Q: The target is a viral tail completion protein: MENNEYQWVSDFKVKIASYLKMKIPQSHPKAYVTDKSKDLSDPTFPTVYFHAMPFTETGQDLEARSVNGITASYQVDVITNKSQEEAEAIMSTVAGLFKRLRFQITSMPEFNNTSQDTYRSTARFRRTVGADDTL

The starting minibinder is: NNEYSEEEYEYYFMRDFYRKKYGEEGAEMYERLVAEGYSEAEIYKLFYKRFGFNDADLDELLR

The predicted pose of the binder on its target:
């Protein structure tokens, strides 16, 4: 982001990333919280992988190229080797944090039994936010 | 200026956050802890111990 028009979006992403990385381990001390997909190739367990889906603009003025608001979307995957109950407990914490940040759940947690001793919960969260909004 | 990775942007953002709260001592402490490999959660605990950084300060980050 070299243009100041979009810096608030980058700031918004950092705030969410830092918040999740600091808060989730308070309830789940062993959880590795990451937004890097490469960490999934040699994972620690439990892992909380979050990533921003492509954001969309709202209220855009094409002539000025300003960004007045965005729809922010995140997907979170919780992956553990203990139990589905652990994956659900961690996702419940994650959902509570996103709810505090005024996101809505747009996809209820999906519970996938992956092969062999791994358990996964996946959820998606969405919020519209403007440049002047606080989290 | 060159494009930062998301990790680099987060680093500079958080360093600036601690500088605004605790001056250069805060910024330098953050730099040192990151260089030593501490996670953000561990850094939170160390800033709590050193400066009393708590959940209210963490909520301020979101503003």
């Amino acid at each position: 982001m070299e243009n100041n028009e979009y810096q608030w979006v980058s700031d918004f992403k950092v705030k969410i990333a830092s918040y999740l990385k600091m808060k989730i381990p308070q309830s789940h001390p062993k959880a590795y919280v990451t937004d890097k997909s490469k960490d999934l190739s040699d994972p620690t367990f439990p892992t909380v992988y979050f990533h921003a889906m492509p954001f969309t603009e709202t209220g855009q003025d094409l002539e000025a190229r300003s960004v007045n608001g965005i729809t922010a979307s995140y997907q979170v995957d919780v992956i553990t080797n203990k139990s589905q109950e652990e994956a659900e407990a961690i996702m419940s914490t994650v959902a509570g944090l996103f709810k505090r940040l005024r996101f809505q759940i747009t996809s209820m947690p999906e519970f996938n039994n992956t092969s062999q001793d791994t358990y996964r919960s996946t959820a998606r969260f969405r919020r519209t936010v403007g440049a002047d909004d606080t989290l | 200026n060159n494009e930062y990775s998301e990790e680099e942007y987060e680093y500079y953002f958080m360093r600036d956050f601690y500088r605004k709260k605790y001056g250069e001592e805060g910024a330098e402490m953050y730099e040192r802890l990151v260089a030593e490999g501490y996670s953000e959660a561990e850094i939170y605990k160390l800033f709590y111990k050193r400066f009393g950084f708590n959940d209210a300060d963490l909520d301020e980050l979101l503003r």

A: All structures and binding effects here are computed from modelled interfaces, not measured.

Q: The first step is Y9K+L62E. Binder Y9 hydrogen-bonds to target Q7 and D11 and rests on S10 and V14, while binder L62 nestles among target K15, Y19, L101 and L135. Tell me if the pair compromises predicted binding.

A: Yes, predicted binding is severely compromised, and the variant cannot be placed reliably. Putting charges into two largely nonpolar contacts is probably costly, though neither mutation can be singled out. The starting design remains the template, the best design so far.

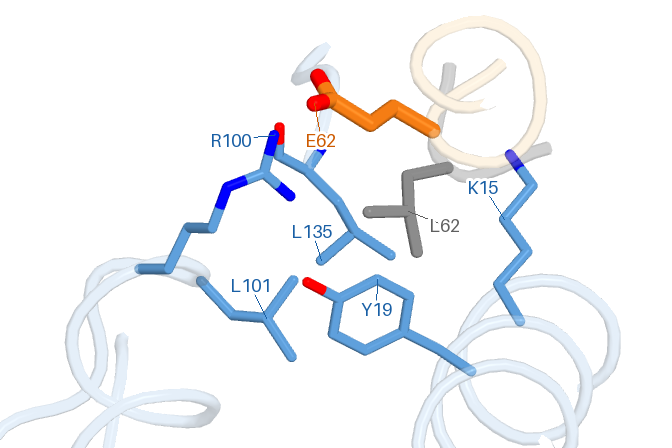
L62E overlaid on the earlier pose near target K15, Y19, L101 and L135, with the old side chain gray, the new one orange and target residues blue. Throughout, dashed lines are the polar contacts of just the one model drawn; the text follows the consensus of the predictions, so the two can differ.

Q: D59, in the binder's fourth helix, forms a salt bridge with target R100. Is D59E predicted to weaken or strengthen binding?

A: It strengthens predicted binding, so D59E enters the template. E59 keeps the bridge, and its extra methylene may let the carboxylate reach R100 more comfortably. The gain comes even though binder E10 loses a hydrogen bond to target S18.

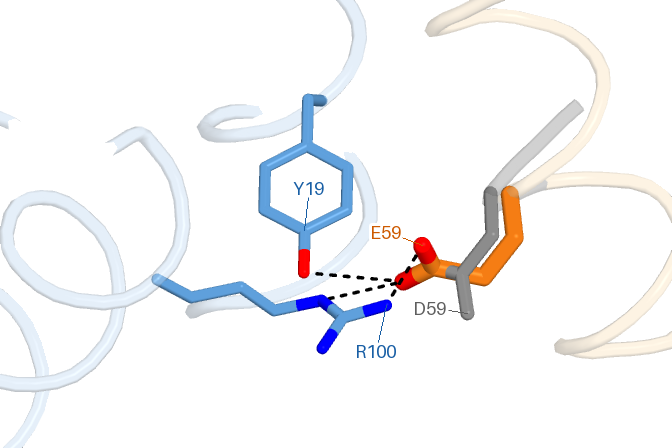
D59E beside target Y19 and R100.

Q: L61, on the same helix, only grazes target K15, S18 and Y19. I'm tempted to drop L61H from the panel. Would that mean missing a better binder?

A: No, drop it; predicted binding declines sharply. There is no trustworthy pose to interpret, but a polar ring may fit this edge poorly, or support the helix less well than leucine.

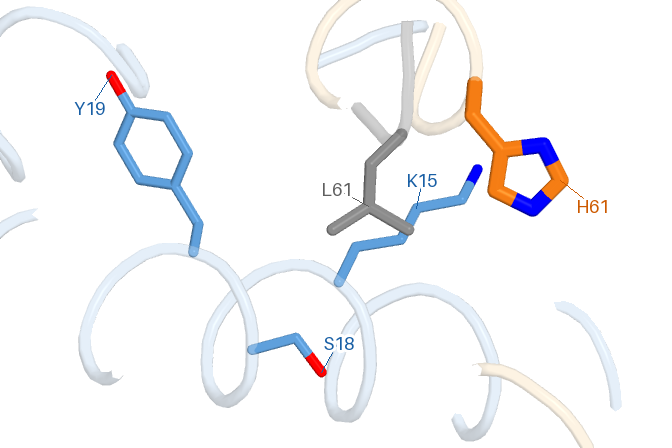
L61H overlaid on the earlier pose near target K15, S18 and Y19.

Q: Binder D55, also in the fourth helix, makes a salt bridge to target K23 and a hydrogen bond to Q26. With the lightly engaged L61 shortened too, how does D55S+L61A look for binding?

A: Poor; predicted binding deteriorates greatly, and the binder's placement becomes uncertain. Serine gives up the charge and alanine most of a hydrophobic side chain, so either loss could matter.

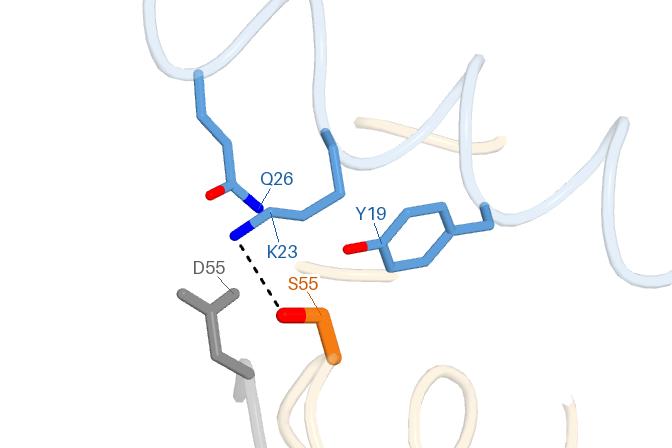
D55S beside target Y19, K23 and Q26.

Q: Binder E40, in the third helix, lies against target K21 and M22, and binder E59 pairs with target R100. Assuming E40K+E59R were built, would it beat the template?

A: Probably not; it is predicted to fall far short, with no dependable binding arrangement. An arginine facing target R100 would plausibly turn attraction into repulsion, but this step alone cannot separate the mutations.

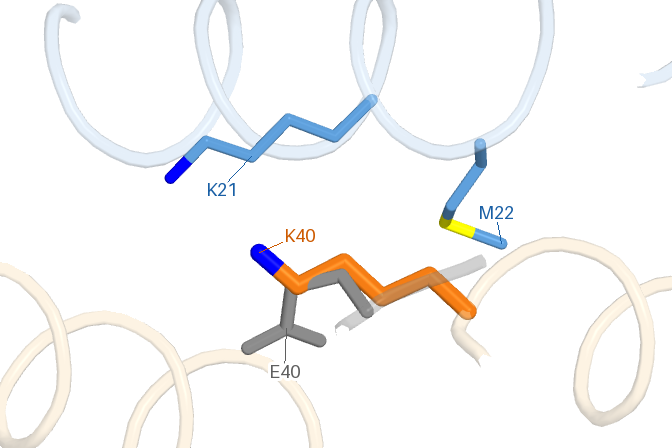
E40K beside target K21 and M22.

Q: E59H+L61Y replaces that same partner of target R100, along with the leucine skimming target K15, S18 and Y19. Tell me if it compromises binding.

A: Yes, modelled binding is badly compromised, and no convincing complex emerges. Histidine cannot supply a negative charge for the bridge, and tyrosine may be too bulky for its spot.

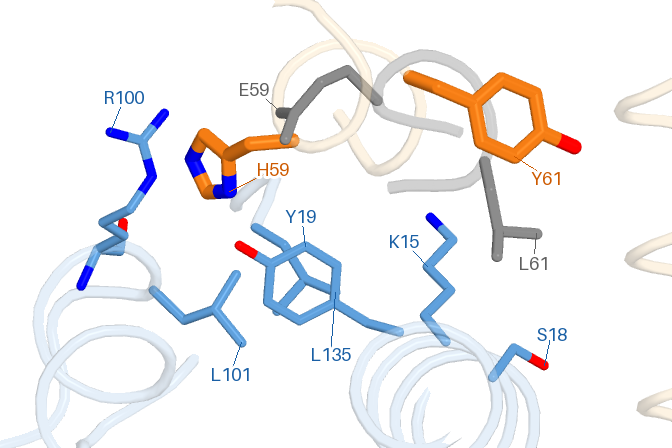
E59H+L61Y near target K15, S18, Y19 and R100.

Q: E6, in the binder's first helix, just brushes target K13. Does E6Q weaken or strengthen binding?

A: Neither; predicted binding is steady, and the template keeps E6. Q6 makes only glancing contact with target K13 and V14, which suggests the charge counts for little at this peripheral site.

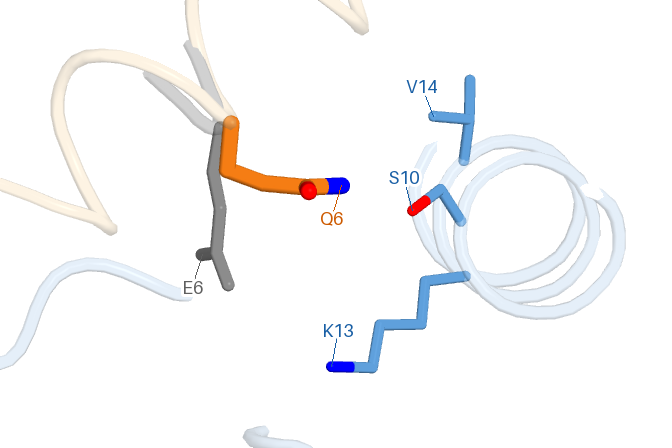
E6Q near target S10, K13 and V14.

Q: Next is E40K alone, at the position lying on target K21 and M22. If I dropped it, would I miss a better binder?

A: No, it is predicted to bind about the same and is not carried forward. K40 touches target S18 as well as K21 and M22, so the side chain's hydrocarbon stem may matter more than the sign of its charge. This also points to E59R as the main problem in E40K+E59R.

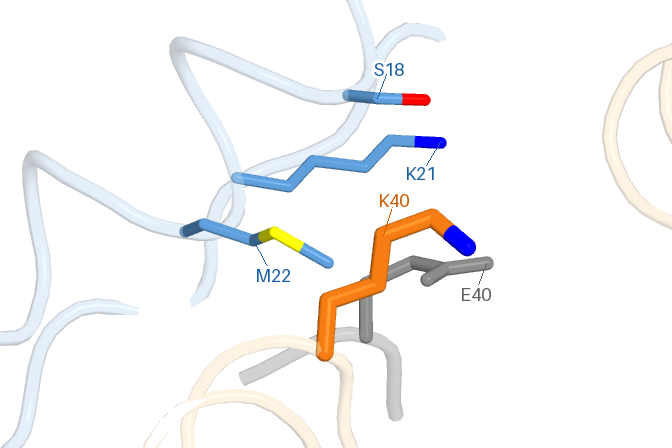
E40K beside target S18, K21 and M22.

Q: Binder E10, in the first helix, rests on target V14 and bridges to K21, but sits near the target's like-charged D35. Binder E40 still lies on K21 and M22. How does E10A+E40M look?

A: Promising: predicted binding improves, and both mutations join the template. A10 keeps the V14 contact, and M40 covers target S18, K21 and M22. Binder Y9 and M14 also gain packing against target D11 and V14, respectively. Relief of repulsion near D35 and a more hydrophobic partner for M22 could outweigh the lost bridge, but their shares are unknown.

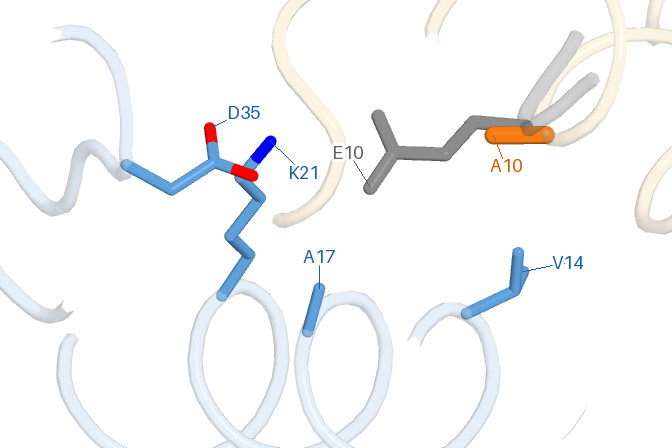
E10A near target V14, A17, K21 and D35.

Q: Binder A41, in the third helix, touches target P25, and binder L62 sits among target K15, Y19, R100, L101 and L135. If A41K+L62F were built, would it beat the template?

A: Probably not; its predicted binding falls well short. K41 still touches P25, while F62 picks up target I16 but loses R100 and L135. Binder L61 gains a backbone hydrogen bond to target K15. The ring may fit the leucine's pocket badly, or lysine may be unwelcome beside P25.

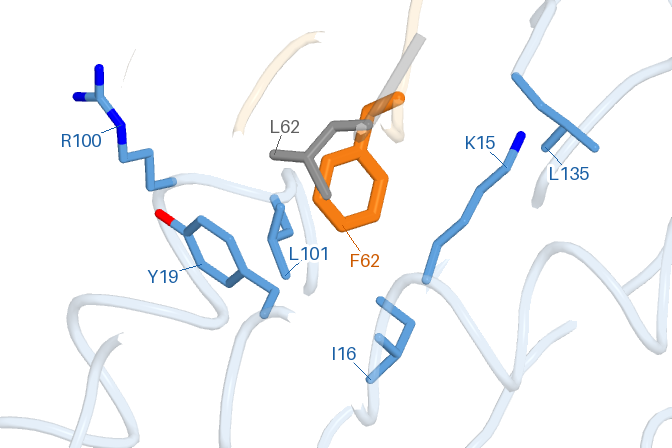
L62F among target K15, I16, Y19, R100, L101 and L135.

Q: Binder M14, in the first helix, lies against target V14 and S18, and binder M40 spans target S18, K21 and M22. Tell me if M14Q+M40A compromises binding.

A: Yes, the predicted loss is large. Q14 only skims target S18 and M22, and A40 retains just K21. Both mutations remove hydrophobic contact, which likely leaves this stretch of target helix poorly covered.

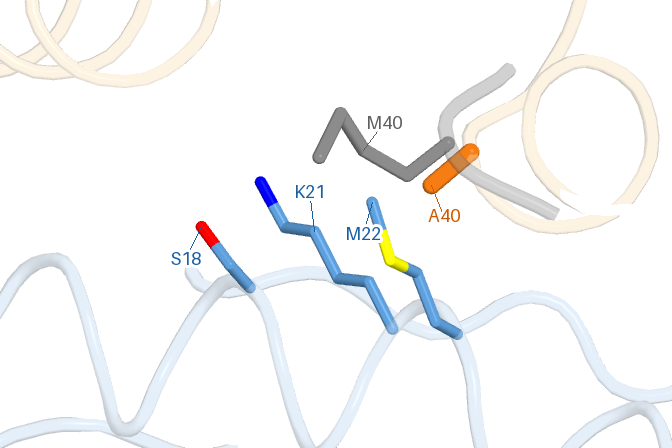
M40A beside target S18, K21 and M22.

Q: Binder Y9 lies across target Q7, S10, D11 and V14 and hydrogen-bonds to D11. Does Y9L weaken or strengthen binding?

A: It weakens predicted binding greatly. L9 scarcely reaches V14, and the hydrogen bond is gone. Among other shifts, binder M14 loses its packing on V14, and binder L62 on target K15. Hydrophobicity alone seems unable to replace tyrosine's reach, flat ring and hydroxyl.

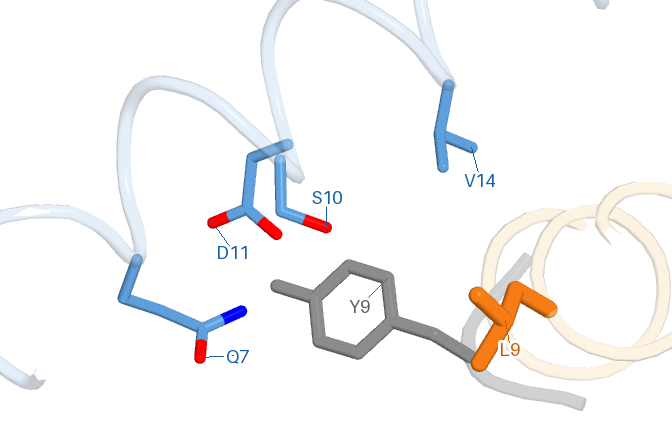
Y9L beside target Q7, S10, D11 and V14.

Q: E6A+M40K changes the glutamate brushing target K13 and the methionine covering target S18, K21 and M22. I'm tempted to drop it. Would I miss a better binder?

A: No, drop it; predicted binding declines. A6 has no lasting target contact, while K40 touches the same residues as methionine. Since position 6 tolerates losing its charge in E6Q, the likelier cause is lysine being a poorer partner for M22, though that change isn't isolated.

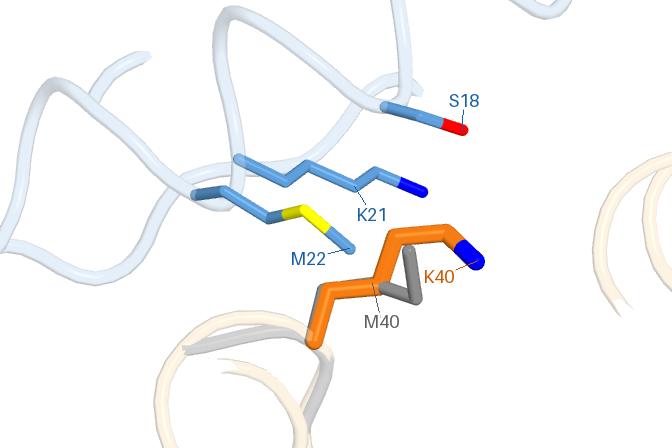
M40K beside target S18, K21 and M22.

Q: Binder A41 meets target P25, and binder L61 grazes target K15, S18 and Y19. How does A41L+L61I look for binding?

A: Poor; computed binding deteriorates steeply. L41 reaches target P25, Q26 and P29, while I61 remains marginal. Some contacts appear elsewhere, but binder F13 loses its packing on target D11, M14 its packing on target V14, and D55 its hydrogen bond to Q26. Extra bulk at 41 may shift the binder, or the β-branched isoleucine may disturb its helix.

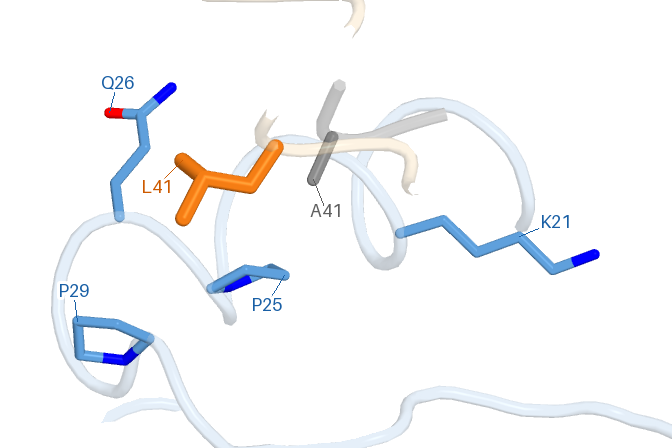
A41L near target K21, P25, Q26 and P29.

Q: L62D alone replaces the leucine held by target K15, Y19, R100, L101 and L135. Assuming it were built, would it beat the template?

A: Probably not; it is expected to fall far short. D62 forms salt bridges with target R102 and R127, but keeps only L101 of its former neighbours. The new charge pairs apparently cannot repay the loss of a buried leucine.

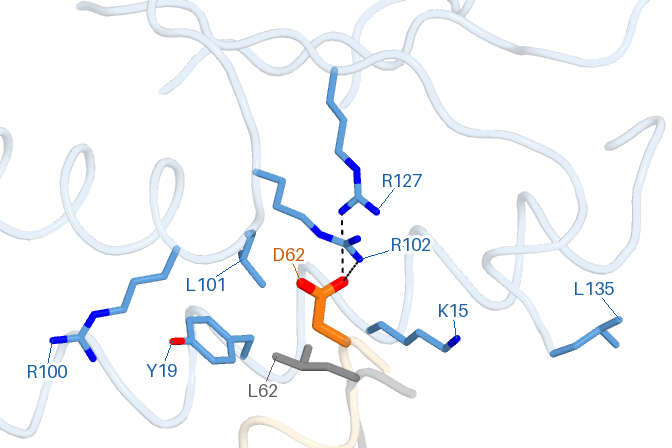
L62D among target Y19, L101, R102, R127 and L135.

Q: Y9F+L62V alters the tyrosine bonded to target D11 and that same pocket leucine. Tell me if it compromises binding.

A: Yes, predicted binding suffers heavily. F9 keeps the ring's packing but cannot make the hydrogen bond, and V62 keeps its neighbours except target R100. The missing hydroxyl, a less completely filled pocket, or both could be responsible.

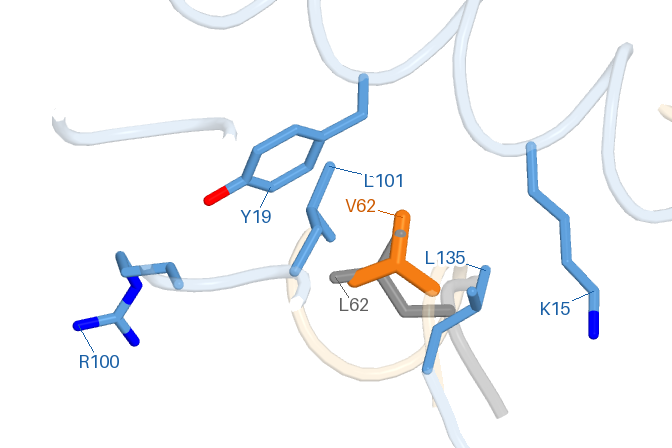
L62V among target K15, Y19, R100, L101 and L135.

Q: R63, at the binder's tail, hydrogen-bonds through its backbone to target K15. Does R63Y weaken or strengthen binding?

A: It weakens predicted binding, although the backbone bond survives. Binder L61 gains packing on target S18, while binder L62 and M14 lose theirs on target K15 and V14, respectively. The effect may therefore be indirect, through the seating of other residues.

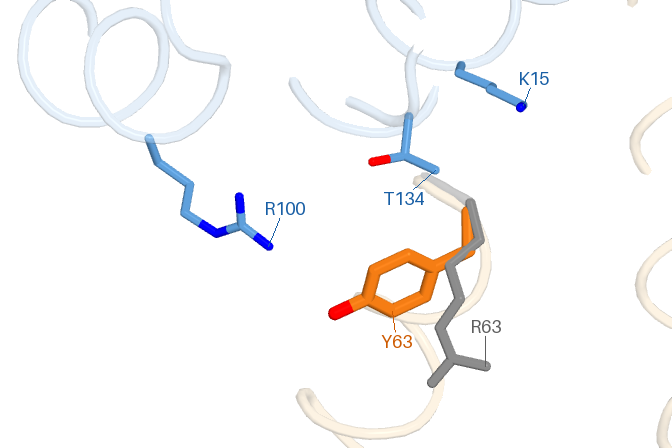
R63Y near target K15, R100 and T134.

Q: Binder Y11 and A35, in the first and second helices, have no persistent target contact. I'm tempted to drop Y11F+A35K. Would that mean missing a better binder?

A: Yes, keep it; it is predicted to bind better and becomes the template. Neither F11 nor K35 engages the target consistently, so the contacts don't explain the gain or show which mutation provides it.

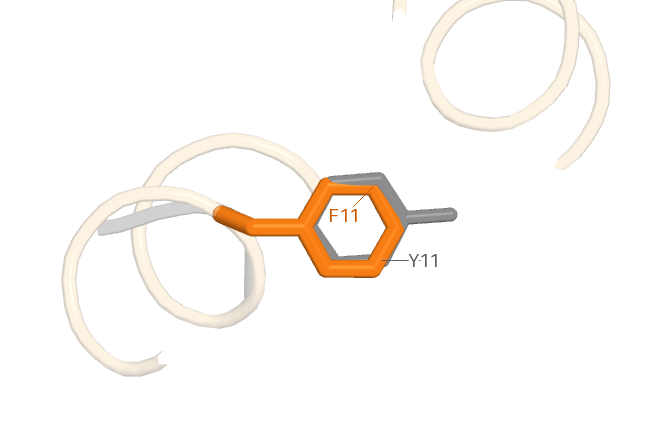
Y11F, with no target residue close enough to draw.

Q: Binder N2, in the opening loop, also lacks any regular contact with the target. How does N2H look?

A: Unremarkable, with predicted binding essentially unchanged, so N2 stays. H2 finds no stable partner either, as might be expected away from the interface.

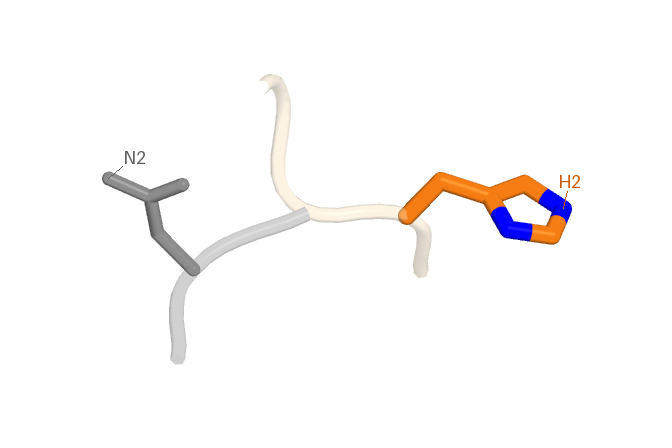
N2H with the old binder overlaid on the new pose and no target residue close enough to draw.

Q: Which design comes out best overall?

A: The one carrying E10A+Y11F+A35K+E40M+D59E, which has a confidently modelled interface and is predicted to bind far better than the start: NNEYSEEEYAFYFMRDFYRKKYGEEGAEMYERLVKEGYSMAEIYKLFYKRFGFNDADLEELLR

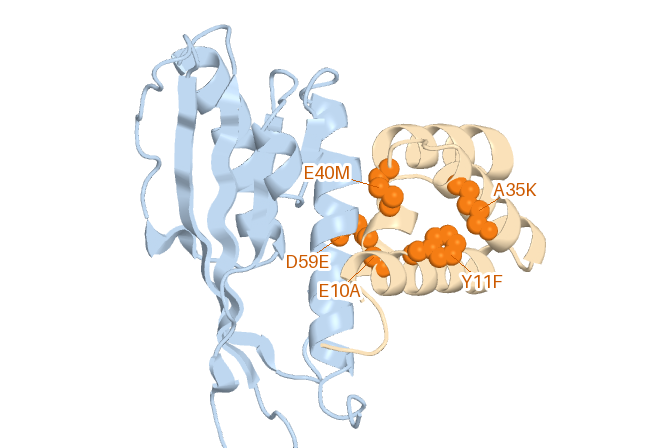
The whole final complex, with the target pale blue, the binder pale orange and side chains that differ from the start as orange spheres.

Q: What does this target want from a binder?

A: The predictions favor hydrophobic coverage of the target helix running through V14, Y19 and M22, with polar partners at its edges. In the binder's first helix, that means tyrosine at 9 bonded to target D11, with A10, F13 and M14 gathered around target V14. In the third, they favor methionine at 40 (introduced together with A10) and Y44 against target M22, plus a small alanine at 41 facing target P25.

In the fourth helix, they favor leucine at 58 against target Y19, M22 and K23, and leucine at 62 in the pocket lined by target Y19, L101 and L135. Acidic residues at 55 and 59 pair with target K23 and R100, with glutamate preferred over aspartate at 59. Away from the interface, binder F11 and K35 are favored as a pair.

The predictions argue against a charge at 62, a positive residue at 59, or trading away the tyrosine at 9. They also caution against replacing binder R63 or L61: every variant altering L61 fares far worse, though only L61H tests it alone. Added contacts, even salt bridges, are not favored when they come at the expense of the existing hydrophobic fit.